**Researcher:** The target is a DUF3850 domain-containing protein from Enterococcus sp. 9E7_DIV0242, possibly just one domain of it: MSLTKKLGERRVHQLKTDPEWFKDARRGVKKFEIRSNDRDFCKGDIVILEEYNRETKEYSGESIIVEVIYICDFEQKHNNIVFGFEKLYHCTGLTAI

The starting nanobody, numbered sequentially along its chain, is: QVQLQESGGGLVQAGGSLRLSCAASAAGYSVLLMGWYRQAPGKERAAAAAATDSGSTSAADSVKGRFTISRDNAKNTVYLQMNSLKPEDTAVYYCAAIVKGSGSRFYWGQGTQVTVSS

The predicted pose of the binder on its target:
């Protein structure tokens, strides 16, 4: 995509999410993430939260797609950031690759 | 290289119906999700409905039971059947897609106007 055709395009990040936190995000109760800022998260980015069980090392196949609406690094340790999000969709079958 | 082509908007009386279409030109890529946002005058964009490549669908509470989303994976085309339209449904409706390539990207189109008169 050329620079002149970036209108209407957003970066997408895929993040593993513990089942417990995924459940709260799916329900609309949890509206933020605390993550290492290794992705240069920006307001307007799209994040796919992928339910992942670290014990079984498997994805459930469930995903929540969110838009980043707020960024904060105030008083965070170790290059961490907090981003706030709005849930867009709850989806199944998005964990391909 | 990815283009979204919306159609089907227009003017309709309250209680009426419209069918929106959006085709994605994304040959050689997986289109993971296609869906619709809408933005009413003076308001932020809000998700309306979406469909995944596996056939899972979602819809905003404000449109459940009135709007039905469907998707033709062979054509990379999504449809939004909008029934029992209300003046509150007046908005620009944007097609949206998540496309998997060397990196995933989210695209949205230029929009189609839906106007519901009372």
């Amino acid at each position: 995509m050329s620079l002149t055709k970036k209108l209407g395009e957003r970066r997408v990040h895929q993040l593993k999410t513990d089942p417990e936190w995924f459940k709260d995000a799916r329900r609309g109760v949890k509206k933020f993430e605390i993550r290492s800022n290794d992705r240069d998260f920006c307001k307007g980015d799209i994040v796919i939260l992928e339910e992942y069980n670290r014990e079984t090392k498997e994805y459930s196949g469930e995903s929540i797609i969110v838009e980043v609406i707020y960024i904060c690094d105030f008083e965070q340790k170790h290059n961490n950031i907090v981003f706030g999000f709005e849930k867009l969709y709850h989806c199944t079958g998005l964990t391909a690759i | 290289q990815v283009q979204l082509q919306e159609s089907g908007g227009g003017l309709v009386q309250a209680g009426g119906s419209l069918r929106l279409s959006c085709a994605a030109s994304a040959a050689g890529y997986s289109v993971l999700l296609m869906g619709w946002y809408r933005q009413a005058p003076g308001k932020e964009r809000a998700a309306a409905a979406a469909a995944t490549d596996s056939g899972s669908t979602s819809a905003a509470d404000s449109v459940k039971g009135r709007f039905t989303i469907s998707r033709d994976n062979a054509k990379n085309t999504v449809y939004l059947q909008m029934n029992s339209l209300k003046p509150e449904d007046t908005a620009v409706y944007y097609c949206a897609a998540i496309v998997k390539g060397s990196g995933s990207r989210f695209y949205w189109g230029q929009g189609t106007q839906v106007t519901v008169s009372s």

How does it sit?

**Modeller:** Binder CDR3 runs along one target strand, with backbone hydrogen bonds from Phe106 to target Arg10 and from the nearby framework Trp108 to target Gly8. On another strand, target Tyr89 is surrounded by binder Leu33, Tyr37, Ala47 and Ala50. All structures and binding effects here are computed, from a model's assessment of the interface, rather than measured. Each mutant is compared with the reference, the best design so far.

**Researcher:** What does S58D do?

**Modeller:** It is predicted to strengthen binding greatly and becomes the reference. In CDR2, Ser58 only grazes target Tyr89 and His90, whereas Asp58 rests against His90 and hydrogen-bonds to its backbone. Engaging that backbone plausibly steadies the loop.

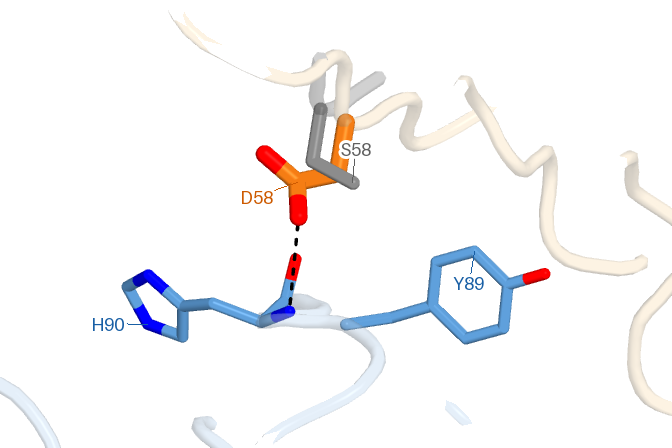
S58D beside target Tyr89 and His90, with the old side chain gray, the new one orange and target residues blue. In every panel, a dashed line is a polar contact in that particular model; the text counts only contacts that most of the models share.

**Researcher:** And M34Q/S104M/R105T?

**Modeller:** Predicted affinity increases, and all three swaps carry forward. In CDR3, Met104 extends serine's contact with target Val12 to Gln14 and Ile48, a partly greasy patch that should suit methionine. Thr105 gives up arginine's salt bridge to target Glu9, while CDR1 position 34 has no steady contact either way. No single swap can be credited.

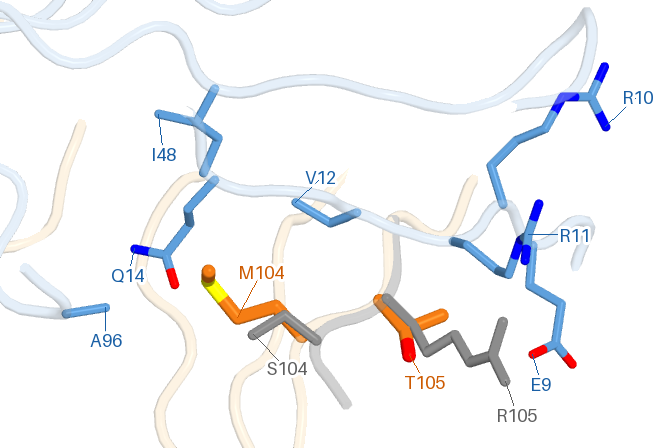
S104M and R105T near target Glu9, Val12, Gln14 and Ile48.

**Researcher:** What about S54Y/F106S?

**Modeller:** This ranks far worse, and the binder cannot be placed reliably. In the reference, Ser54 hydrogen-bonds to the backbone of target Thr92 and Gly93, and Phe106 lies against target Arg10 and Ile46. Added bulk in CDR2 or the missing CDR3 ring could be responsible.

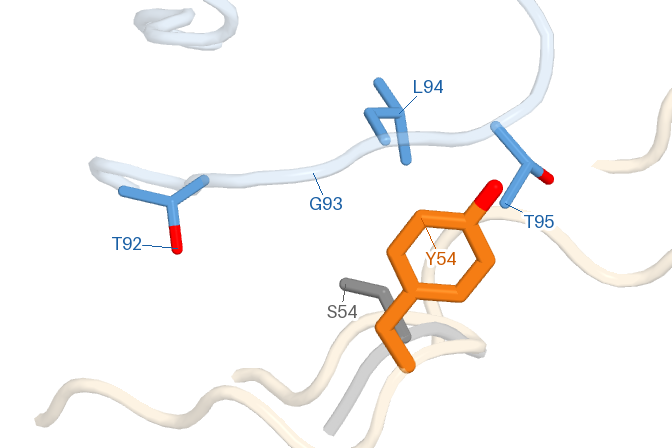
S54Y laid onto the reference pose, near target Thr92 and Gly93.

**Researcher:** S56T/T57I/D58I?

**Modeller:** A large predicted loss, with a shifted pose. Thr56 keeps serine's bond to the target Thr92 backbone, and Ile57 has no steady contact. Ile58 meets target Cys91, but its hydrocarbon side chain cannot replace aspartate's hydrogen bond to His90, which may contribute.

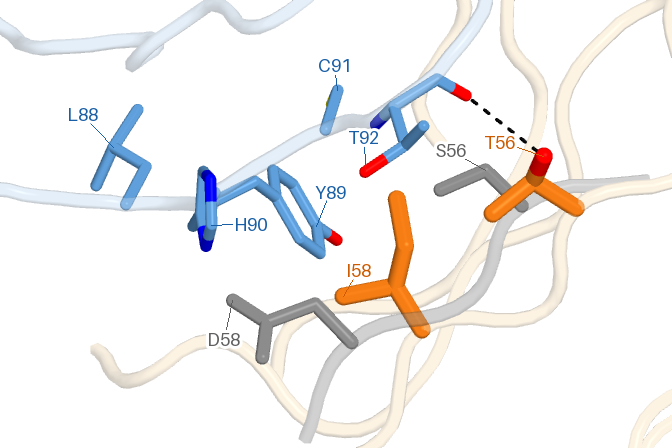
D58I and S56T along target Leu88 to Thr92.

**Researcher:** How does S30K fare?

**Modeller:** Predicted binding is essentially unchanged, so the reference stays. Ser30 in CDR1 has no lasting target contact, and lysine merely brushes target Thr95.

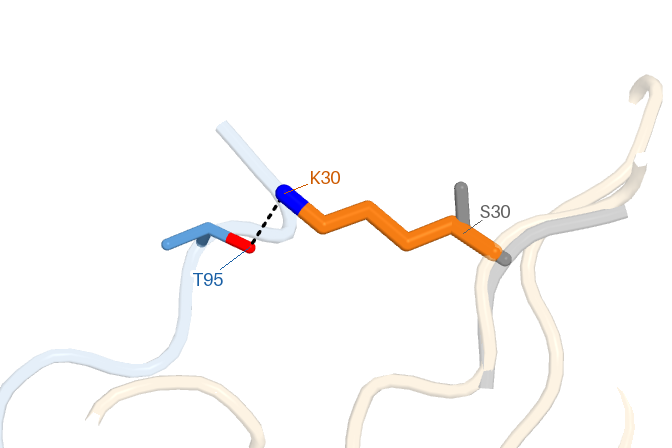
S30K near target Thr95.

**Researcher:** And L32V/L33I/M104Y?

**Modeller:** Predicted affinity decreases sharply. In CDR1, Val32 loses leucine's contact with target Ala96, and Ile33 trades target Tyr89 for Leu94. Tyr104 still meets target Val12 and Gln14 but misses Ile48. Side-chain shape seems to matter as well as hydrophobicity, though the effects are inseparable.

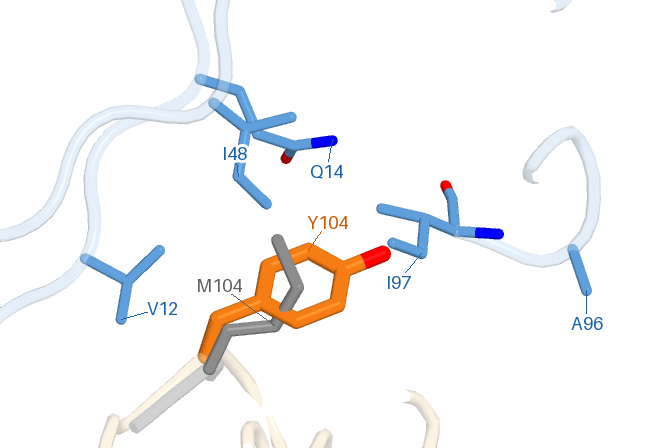
M104Y near target Val12, Gln14 and Ile48.

**Researcher:** What happens with A50M/S54Y/S56R?

**Modeller:** The mutant ranks much worse and its pose moves. Met50 still touches target Tyr89 and Tyr54 keeps a bond to the Thr92 backbone, but Arg56 loses serine's. Binder Trp36 also loses its backbone hydrogen bond to Tyr89. Three larger side chains may crowd the CDR2 face.

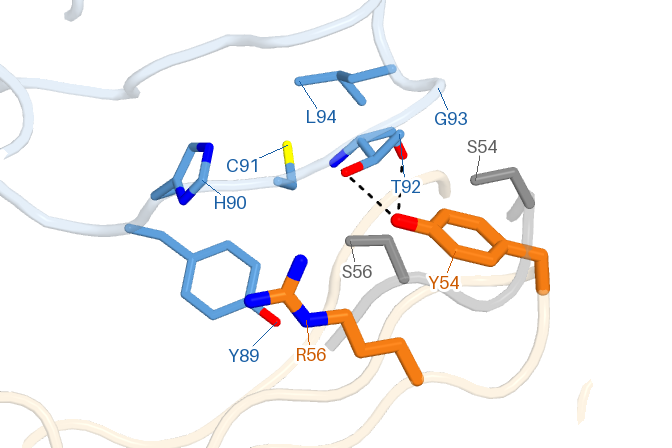
S54Y and S56R along target Tyr89 to Leu94.

**Researcher:** S30K/D53P?

**Modeller:** A predicted gain, making this the reference. Lys30 skims target Ala96 and Ile97. Pro53 drops aspartate's hydrogen bond to target Thr95, while binder Leu33 picks up target Leu94. Since S30K alone is neutral, proline probably matters, perhaps by stiffening CDR2; the contacts offer little explanation.

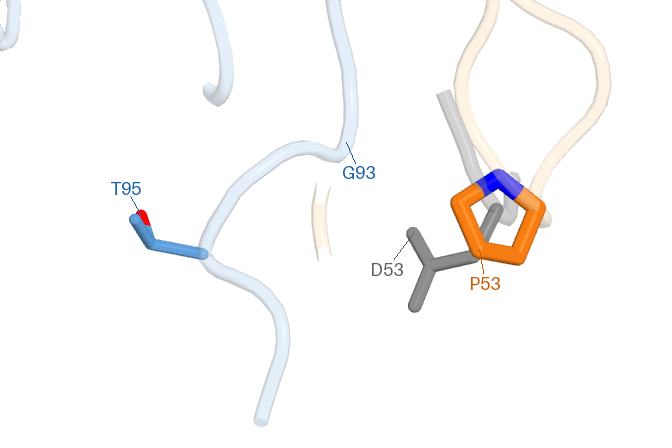
D53P near target Gly93 and Thr95.

**Researcher:** What of S56T/F106E?

**Modeller:** It is predicted to weaken binding severely, leaving no trustworthy pose. Threonine adds a methyl where Ser56 meets target Thr92. Glutamate puts a charge where Phe106 covers the hydrophobic target Ile46, which is likely costly, although neither swap is isolated.

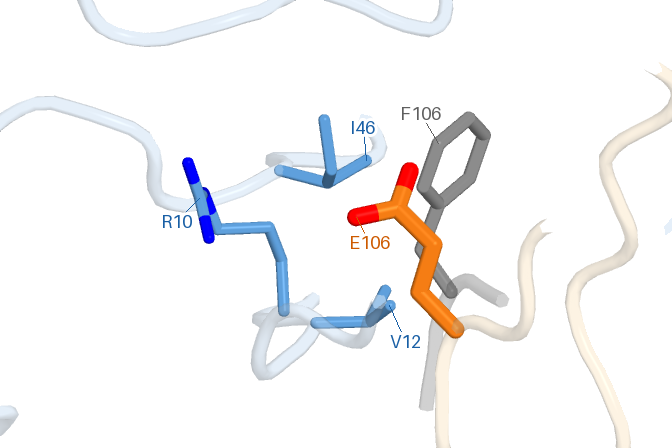
F106E laid onto the reference pose, near target Arg10, Val12 and Ile46.

**Researcher:** And going back with D58S?

**Modeller:** It ranks about level, and Asp58 stays. In this background serine also hydrogen-bonds to the target His90 backbone, and it leans on Tyr89. That suggests the bond matters more than the negative charge.

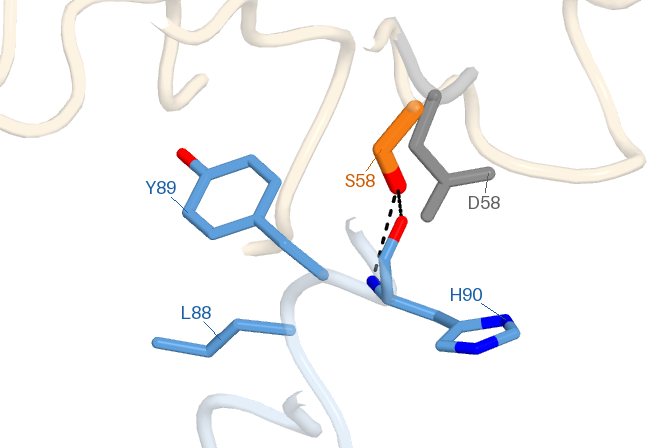
D58S beside target Leu88, Tyr89 and His90.

**Researcher:** A50T/T52S/D58T?

**Modeller:** Predicted affinity falls steeply. Thr50 stays against target Tyr89, but Ser52 loses threonine's snug contact with Cys91, and Thr58 lacks the bond to His90. Binder Trp36 and Ala47 lose contacts too, so the grip on this strand appears to loosen broadly.

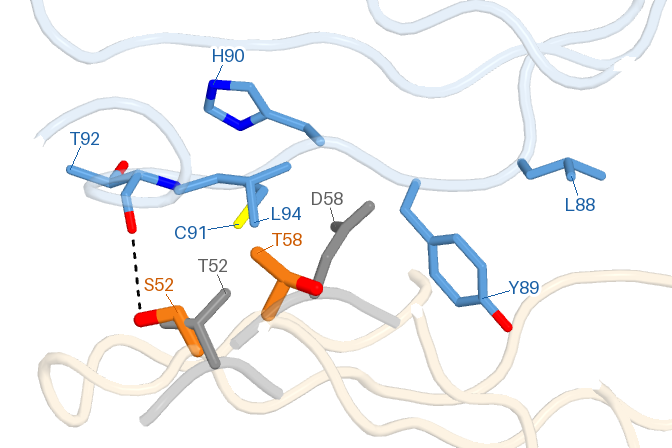
T52S and D58T near target His90, Cys91 and Thr92.

**Researcher:** What does S56H do?

**Modeller:** It ranks worse. Histidine keeps the bond to the target Thr92 backbone, adds another to that residue and touches Cys91. Binder Glu44 comes near the like-charged target Glu86, but the contacts don't clearly explain the decline.

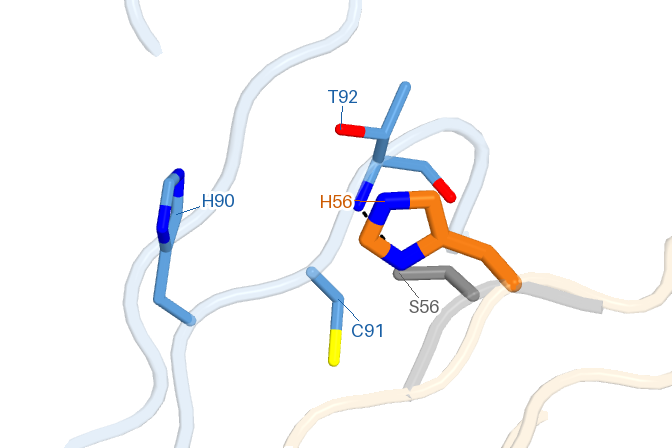
S56H beside target His90, Cys91 and Thr92.

**Researcher:** And T52S/T105A/Y107N?

**Modeller:** The predicted loss is large. Ser52 lets go of target Cys91, and Asn107 cannot reproduce the tyrosine's contact with target Leu7 and Glu9. Position 105 stays peripheral, while binder Met104 loses its backbone bond to target Val12. Trimming side chains probably weakens both ends of the interface.

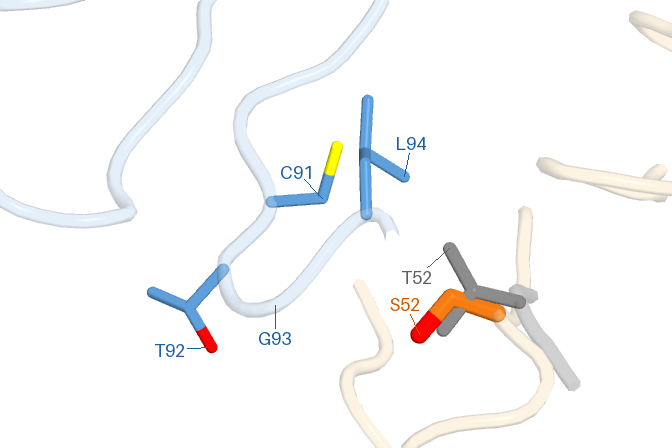
T52S along target Cys91 to Leu94.

**Researcher:** How about A50V/S56D?

**Modeller:** This ranks far below the reference, in an altered pose. Val50 still meets target Tyr89, but Asp56 leaves Thr92 altogether. Unlike serine, charged aspartate cannot donate a hydrogen bond to a backbone carbonyl. That, or valine's extra bulk, may displace the binder.

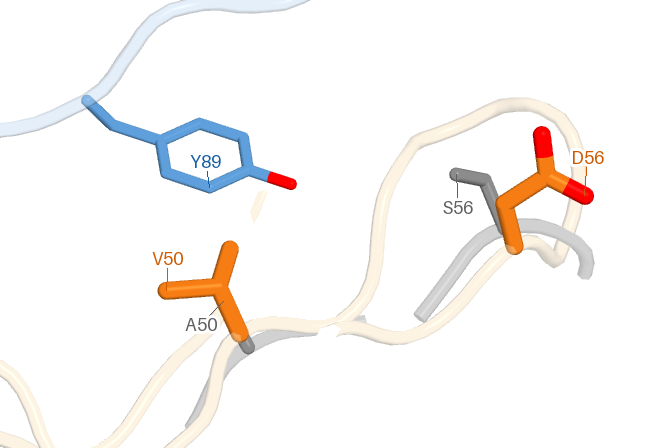
S56D and A50V near target Tyr89, with the old binder laid onto the new pose.

**Researcher:** D58S/F106T?

**Modeller:** Binding is predicted to weaken drastically, and no dependable pose emerges. D58S alone is neutral, which points to F106T. Small, polar threonine probably cannot cover target Ile46 as phenylalanine does.

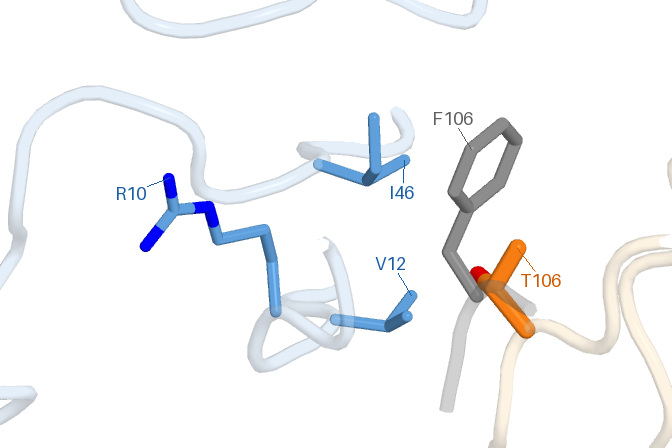
F106T near target Arg10, Val12 and Ile46.

**Researcher:** And F106L?

**Modeller:** Predicted affinity decreases. Leucine keeps the backbone bond to target Arg10 and the contact with Ile46, but binder Ile98 loses target Ile65 and binder Trp108 loses target Glu9. An aliphatic side chain seems to hold the pose, with the ring fitting better.

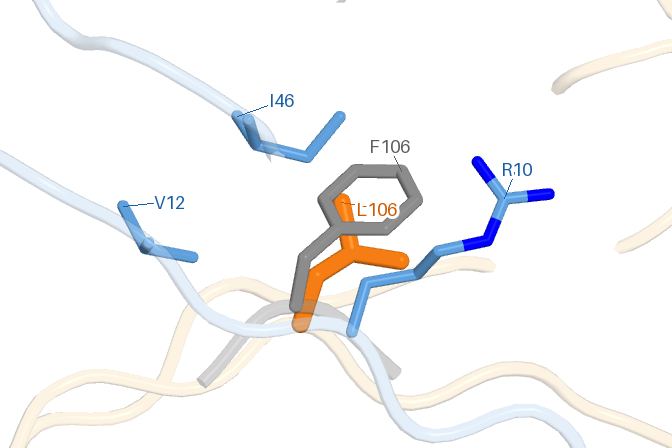
F106L near target Arg10, Val12 and Ile46.

**Researcher:** What about S56F/T105V/Y107F?

**Modeller:** A substantial predicted loss. Phe56 lies against target Cys91 and Thr92 without serine's hydrogen bond, and binder Thr52 loses Cys91. Val105 gains target Glu9, while Phe107 keeps Glu9 but loses Leu7. Either missing hydroxyl, at 56 or 107, might matter.

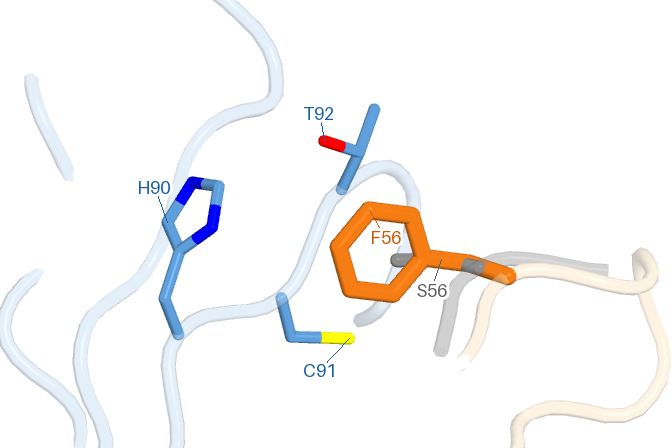
S56F beside target His90, Cys91 and Thr92.

**Researcher:** G35K/D58E?

**Modeller:** It ranks far worse, with the binder's placement uncertain. Gly35 in CDR1 sits close to target Tyr89, where lysine may have no room. Glutamate keeps the charge at 58 but may overreach the target His90 backbone. Either could be at fault.

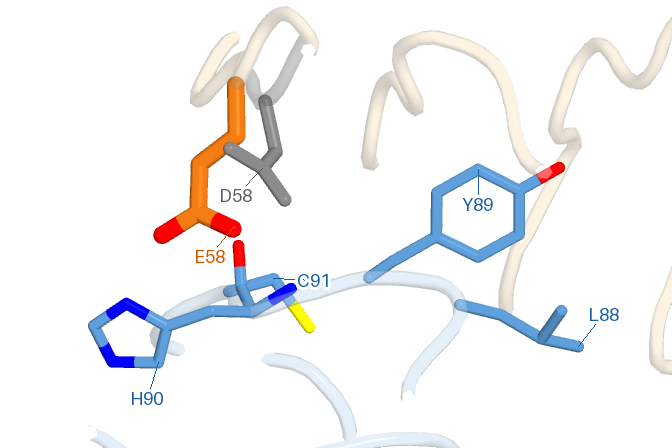
D58E laid onto the reference pose, along target Leu88 to Cys91.

**Researcher:** Which design is best overall?

**Modeller:** The one carrying S30K/M34Q/D53P/S58D/S104M/R105T, which ranks far above the start and has a confidently predicted interface: QVQLQESGGGLVQAGGSLRLSCAASAAGYKVLLQGWYRQAPGKERAAAAAATPSGSTDAADSVKGRFTISRDNAKNTVYLQMNSLKPEDTAVYYCAAIVKGSGMTFYWGQGTQVTVSS

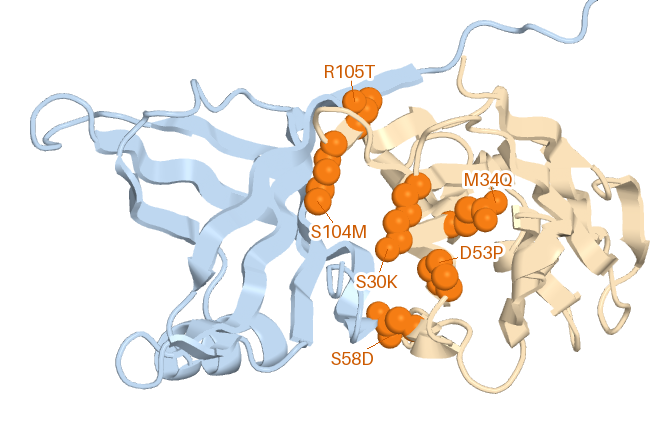
The final complex, target pale blue and binder pale orange, with side chains that differ from the start as orange spheres.

**Researcher:** What does this target want from a binder?

**Modeller:** The predictions favor holding two target stretches together. Along target Gly8 to Val12, binder Met104, Phe106 and Trp108 make backbone hydrogen bonds. Phenylalanine at 106 covers target Ile46 and outranks leucine, while every mutant with a polar residue there loses its pose. Flexible Met104 over target Val12 and Gln14, and Tyr107 against Leu7 and Glu9, complete this side.

Along target Tyr89 to Thr92, the predictions favor small polar side chains that reach the backbone: serine at 54 and 56, and aspartate or, in the final background, serine at 58. Binder Thr52 supports target Cys91, while Leu33, Ala47 and Ala50 surround Tyr89, and Pro53 appears helpful.

They disfavor polar residues at 106, histidine at 56 and, on the evidence of combined swaps only, added bulk at 35, 50 or 54 and trimming at 52 or 107.